Nanobody side chains at the surface of a DUF4286 protein

The surface this nanobody covers is mostly helical, with a loop at one edge and beta strands at another. It belongs to the target, a DUF4286 family protein from Actinomycetes. Every structure and outcome described here comes from computation, and none has been measured.

Target sequence: MVDMFTYTVIADFADDQAREDYLTWMRDGHTAKVIELGAAVSGQVARLDDGRVESRYIFPDRATFTAYESGPAIELRAEGARFTVAGKVTLTRHTGEIVFDG

Starting nanobody: EVQLVESGGGLVQPGGSLRLSCAASGRTFGIVYMAWFRQAPGQEREFVAGILAKSGSPLYADSVRGRFTNSRDNSKNTLYLQMNSLRAEDTAVYYCAALEPRPTPSGFFEIRVDYWGQGTLVTVSS

Folding the sequences together gives this model.
Amino acid sequence: MVDMFTYTVIADFADDQAREDYLTWMRDGHTAKVIELGAAVSGQVARLDDGRVESRYIFPDRATFTAYESGPAIELRAEGARFTVAGKVTLTRHTGEIVFDG
Amino acid sequence: EVQLVESGGGLVQPGGSLRLSCAASGRTFGIVYMAWFRQAPGQEREFVAGILAKSGSPLYADSVRGRFTNSRDNSKNTLYLQMNSLRAEDTAVYYCAALEPRPTPSGFFEIRVDYWGQGTLVTVSS
């Protein structure tokens, strides 16, 4: 995956119910939509040991991610707004270039 | 600016139906999502139903799925909420909301509620 591009979303939650609702939404289609509409190579969702949820996507390159961010991400983030409007879920986002495989 | 005006609230018996309307006016071009929220006394506003401005794809809270239908008439810039099989716990002030993308210092955008209507009261009582 060298020279590919990674996109990570970290979700923090006000309570366990918010986390389970978010995970259900991710599993029921949101993760798949990001991969399909974003032309991502892959995606994984992990429950971190501290209770946060990490969604990690691999894109072929920065240009492919940039097209996702300026296009499909608008509607996909609007679908997720129900979680963030009430303050129950806080999202942070990170991007980077993959510099080597281990 | 965007203005949102809700209508259609009222008193209804359990099991009854109501249809809420939200008329949007002003600079509506930037709106990407419209939604219904509700607030019962002493509670926080909670999401009820939303609809994507472009595709019209609806989303529902689990508590209303199968009973409420969210739809939009683009020619009138109006959002509808058809509420069927109403229950006492649906009693609340219902608010229309419009959401726009907002840039953040980190370089990512967020989708935030920028506009709220004044609300319309729905009371479900015998």

Numbering runs sequentially along each chain and follows no antibody scheme. At the start, the binder's CDR1 and CDR2 loops meet target I74, E75, A78 and E79, while its framework residues F37 and F47 meet target V85 and R82. CDR3 stretches from target R93 and T95 across the helical face to V85. All swaps are in the binder, and each mutant is compared with the template, the best design so far.

D114A is predicted to tighten the binder's hold on the target. Neither aspartate nor alanine at this CDR3 position keeps up a contact, so any benefit of removing the charge is probably indirect. In CDR2, binder S55 gains a backbone hydrogen bond with target E75. This mutant becomes the template.

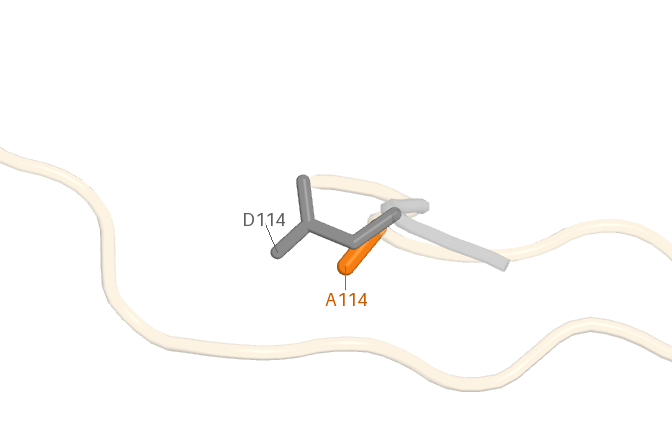
D114A, with no target residue near enough to draw; close-ups show the old side chain in gray, the new in orange and target residues in blue. Only one of the repeated predictions is pictured each time, with dashes for its possible hydrogen bonds; the discussion ignores those that don't recur across predictions.

Per the model, L59I/P101F probably impairs recognition of the target severely. In the template, L59 of CDR2 rests against target E79 and R82, and P101 of CDR3 only grazes I74. The mutant cannot be placed reliably. Branching nearer the backbone at 59 or a bulky ring replacing proline could each be responsible, and neither is kept.

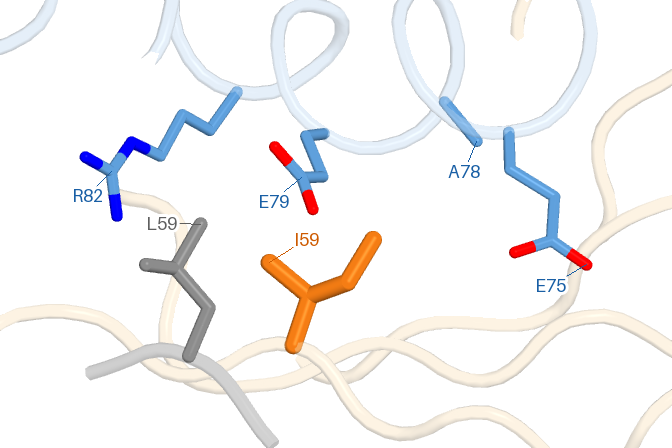
L59I with target E75, A78, E79 and R82.

V32E/L52K is flagged for a large predicted loss of affinity, and the template stays. V32 of CDR1 lies against target I74, and L52 of CDR2 against E75 and E79. Lysine might seem to suit those glutamates, but the mutant has no dependable binding geometry. Putting charges into two nonpolar contact positions plausibly costs more than any ion pair returns.

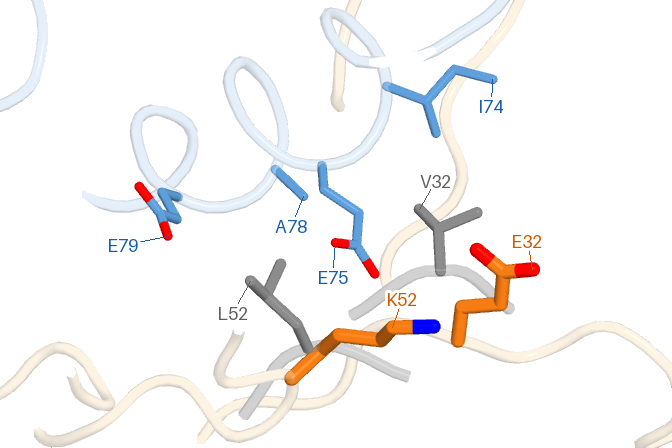
V32E/L52K laid onto the earlier design's pose, with target I74, E75, A78 and E79.

Under Y33L/L52F, predicted affinity goes up. The smaller leucine at 33 in CDR1 keeps target A78 and gives up E79, while phenylalanine at 52 adds A78 to its contacts with E75 and E79. The hydrogen bond from binder S55 to E75 disappears. Tiny A78 may favor close nonpolar neighbors, though this pair cannot show which swap helps. Both enter the template.

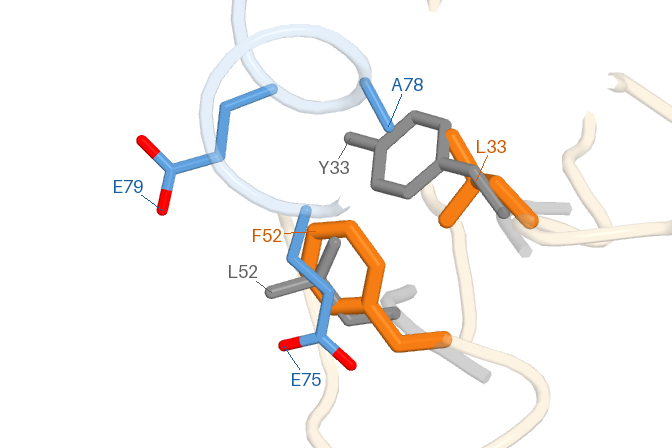
Y33L/L52F with target E75, A78 and E79.

L99Y leaves the modelled hold looser and is dropped. Leucine at this CDR3 position brushes target A81 and V85. Tyrosine presses on V85, but the whole binder shifts: its V32 moves from target I74 to A78, F47 moves from R82 to V85, and F37 loses V85. Tyrosine, perhaps because of its hydroxyl, seems not to fit the original arrangement.

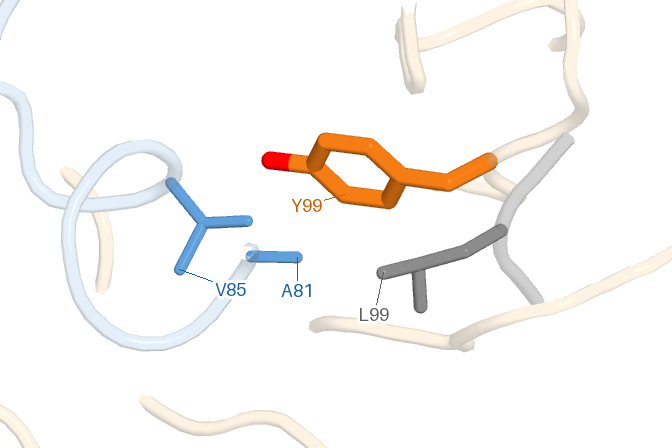
L99Y with target A81 and V85.

The model suggests that I111Y badly impairs recognition. I111, in CDR3, sits against target R77 and A78, and with tyrosine there no trustworthy complex emerges. A long, rigid side chain may be hard to accommodate so close to the helix. Isoleucine stays.

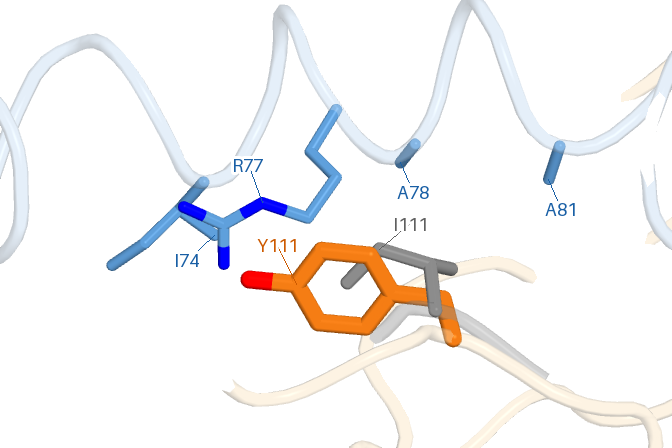
I111Y with target I74, R77, A78 and A81.

I111F is flagged for a steep predicted drop in affinity and is discarded. The ring keeps isoleucine's contacts with target R77 and A78 and adds I74, while binder F108 picks up F65 and E69. These added contacts do not explain the loss. Since both aromatics fare badly, the problem is likely shape, beyond anything tyrosine's hydroxyl does.

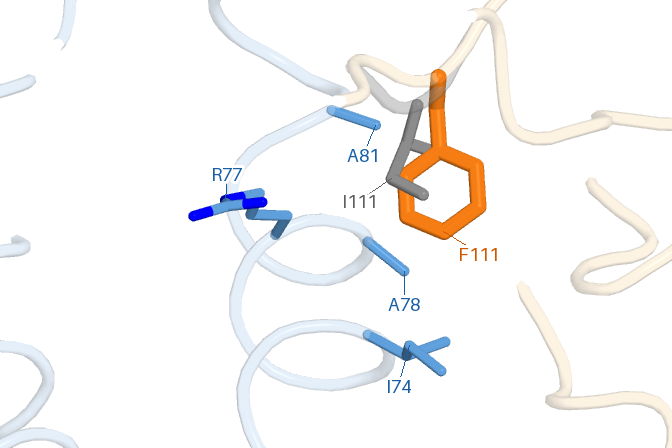
I111F with target I74, R77, A78 and A81.

With K54H/E110M, computed affinity falls sharply, so the template stands. Position 54 in CDR2 just skims target E75 as either lysine or histidine. E110 in CDR3 forms a salt bridge with target R93, whereas uncharged methionine finds no lasting partner. The missing bridge may contribute, but its effect cannot be separated from that of the histidine.

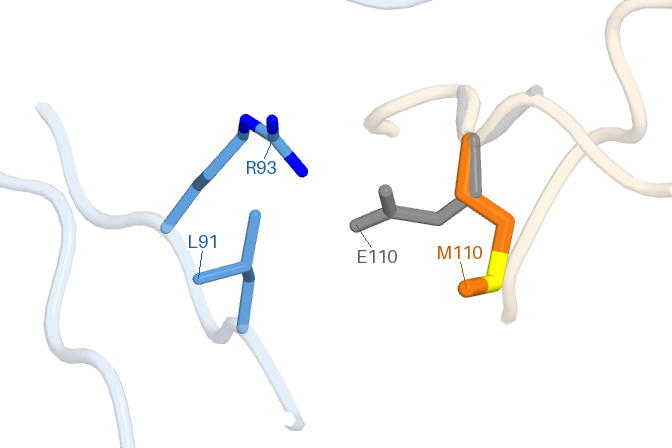
E110M with target L91 and R93.

M34E/I111L leaves the predicted hold far looser, with no credible placement of the binder, and is set aside. M34 in CDR1 has no persistent target contact, but this position usually faces a nanobody's core, where a charge is costly. Leucine also reshapes the side chain that met target R77 and A78. Either swap could do the damage.

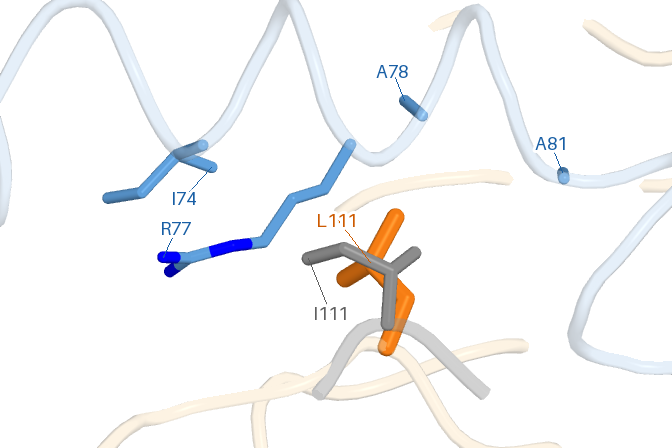
I111L with target I74, R77, A78 and A81.

According to the model, F52Y/F109P greatly impairs recognition. Tyrosine at 52 keeps target A78 and E79 but loses E75. F109 in CDR3 lies against E69, A73, I74 and R77 and makes a backbone hydrogen bond with R77, whereas proline only brushes E69 and R77. Binder F108 trades H94 for F65 and E69. Two parts of the interface thin out together, and neither swap is kept.

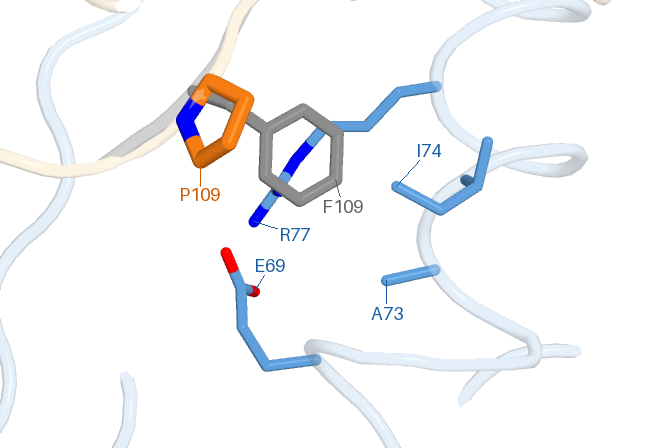
F109P with target E69, A73, I74 and R77.

F109P alone is flagged for a predicted affinity loss, milder than that of the pair. The backbone bond with target R77 survives, but the ring's packing is gone, and binder F108 trades H94 for F65. Proline's constrained backbone and lack of an amide hydrogen may suit this loop poorly. The comparison suggests F52Y added harm of its own. The template is unchanged.

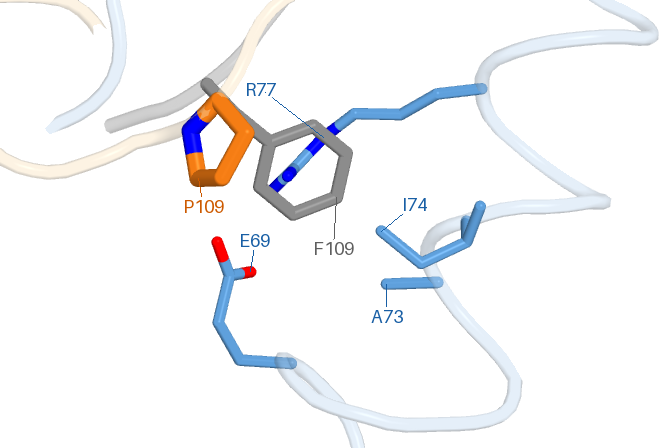
F109P as a single swap, with target E69, A73, I74 and R77.

Under F109Q, predicted affinity holds about steady. Glutamine gives up much of the ring's packing but keeps target I74 and has backbone hydrogen bonds with both E69 and R77. Binder P101 and I111 also reach I74, and F108 reaches F65. These gains apparently compensate, so a ring seems dispensable here. With no clear advantage, the template keeps F109.

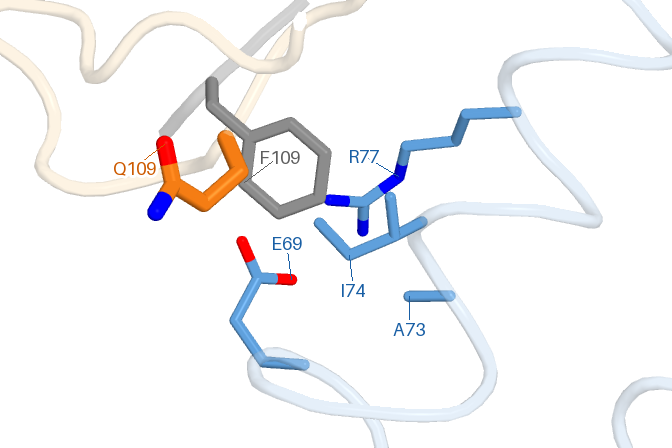
F109Q with target E69, A73, I74 and R77.

F52L, which restores the starting leucine, tightens the predicted hold. Leucine touches target E75, A78 and E79 just as phenylalanine does, but now binder K54 leans on E75, and both K54 and S55 make backbone hydrogen bonds with it. The smaller side chain probably lets CDR2 settle closer. This mutant becomes the template, and its advantage credits the earlier gain to Y33L.

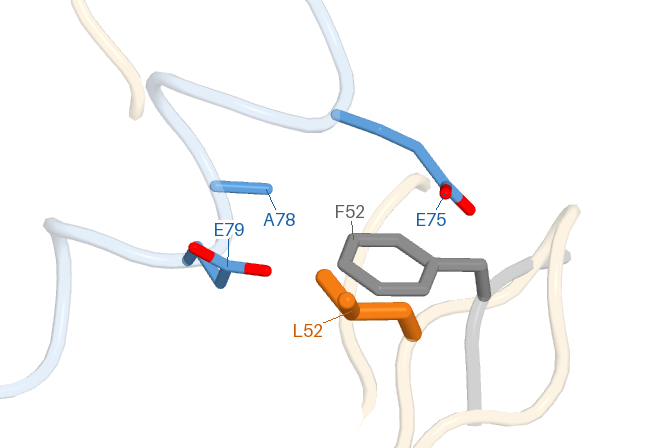
F52L with target E75, A78 and E79.

In the model, L52A/F108A strongly impairs recognition and is rejected. Alanine at 52 retains only target E75. F108 in CDR3 covers the strand residues R93, H94 and T95, while alanine reaches only R93. Binder S106 gains a hydrogen bond to the backbone of R93, but F109 loses its packing with A73, I74 and R77. Too much nonpolar surface seems to be removed, with each swap's share unknown.

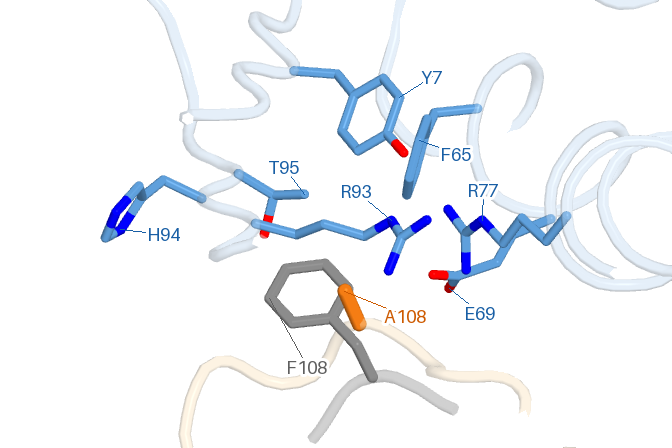
F108A with target Y7, F65, E69, R77, R93, H94 and T95.

V113L is flagged for a predicted loss of affinity. Valine at this CDR3 position lightly touches target V85, and leucine, although longer, holds no contact. So faint a contact explains little, and valine's branched shape may matter more for supporting the loop. Valine stays.

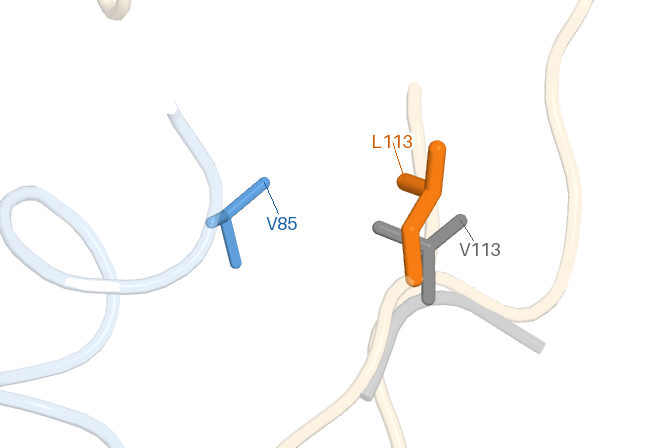
V113L with target V85.

Under V32L/F109V, computed affinity goes down, and the template is retained. Leucine at 32 adds target A78 to I74. Valine at 109 makes the same contacts glutamine did, and binder F108 again reaches F65. However, binder L52 and K54 both lose E75. The larger residue at 32 may nudge CDR2 away, though neither swap is tested alone.

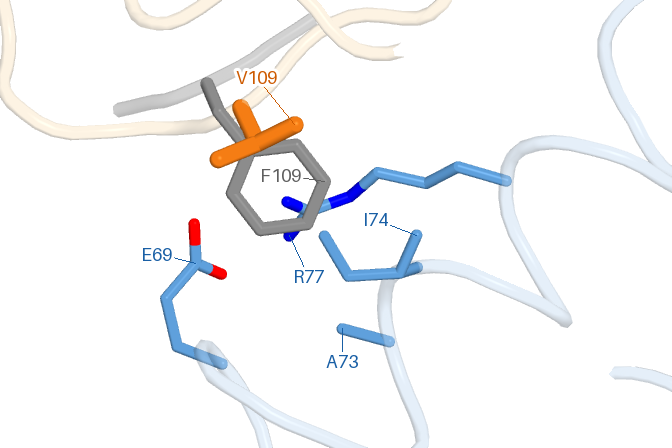
F109V with target E69, A73, I74 and R77.

A53E leaves the predicted hold much as it was. Alanine and glutamate at this CDR2 position both only skim target E75. Like charges might be expected to repel, but the new side chain probably has room to point toward solvent. The template keeps alanine.

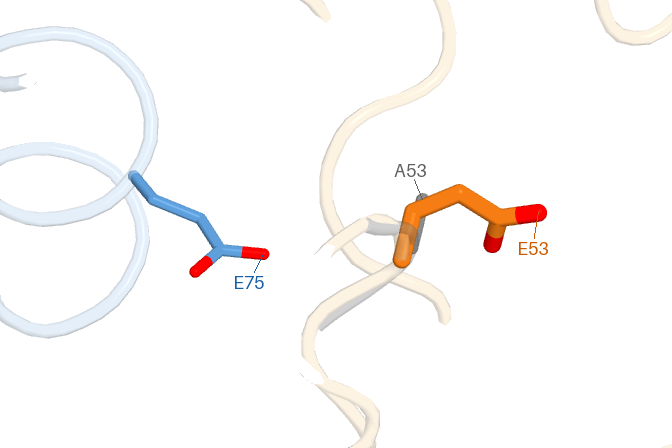
A53E with target E75.

Per the model, L99F/F108L probably enhances recognition. Where leucine at 99 only brushed target A81 and V85, phenylalanine sits firmly against both and against R82, plausibly filling that space without tyrosine's polar tip. Leucine at 108 keeps R93 and T95 and exchanges H94 for F65. Binder F109 gains a backbone hydrogen bond with E69, while the salt bridge from E110 to R93 is lost. The swaps share the credit, and both are kept.

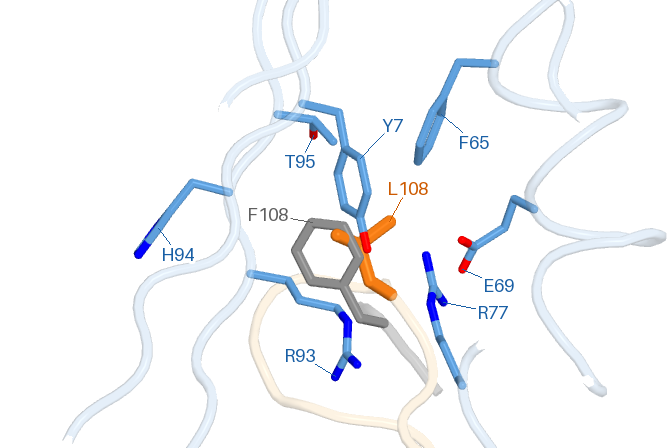
F108L with target Y7, F65, E69, R77, R93, H94 and T95.

The best design overall is therefore Y33L/L99F/F108L/D114A. It is predicted to bind far better than the starting nanobody, and its interface is modelled with confidence.

Final nanobody: EVQLVESGGGLVQPGGSLRLSCAASGRTFGIVLMAWFRQAPGQEREFVAGILAKSGSPLYADSVRGRFTNSRDNSKNTLYLQMNSLRAEDTAVYYCAAFEPRPTPSGLFEIRVAYWGQGTLVTVSS

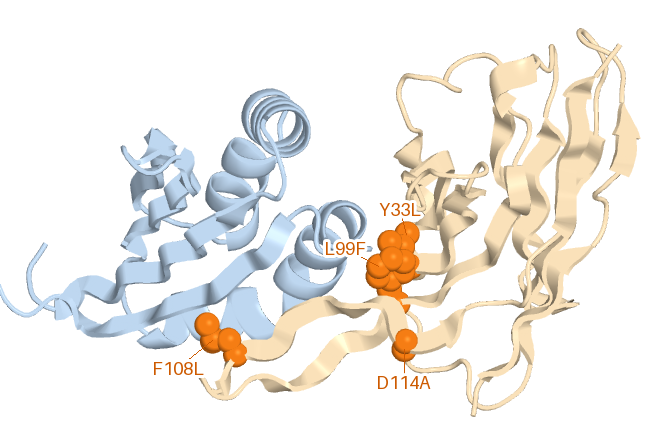
The final complex, with the target in pale blue, the binder in pale orange and the side chains that differ from the start as orange spheres.

The predictions favor a binder that covers this target's helical face with closely fitted nonpolar side chains. Around target I74 to E79, that means valine at binder position 32, leucine at 33, 52 and 59, and isoleucine at 111. Leucine at 52 appears to leave room for K54 and S55 to hydrogen bond with target E75. Toward target A81, R82 and V85, the favored design uses F37, F47, F99 and V113, with W116 also meeting V85 and alanine at 114.

At target F65, R93 and T95, the predictions favor a sizeable nonpolar residue at binder 108, leucine in the best design. Position 109 supplies backbone hydrogen bonds with target E69 and R77 and accepts phenylalanine or glutamine. The salt bridge to R93 appears optional, although E110 itself is retained.

The swaps to avoid, by these predictions, are aromatics at 111 or 52, tyrosine at 99, proline at 109 and leucine at 113. Charges at 32 and 52 together, or alanines at 52 and 108 together, also fare badly. Throughout, the computed outcomes follow fit more closely than side-chain size or added contacts.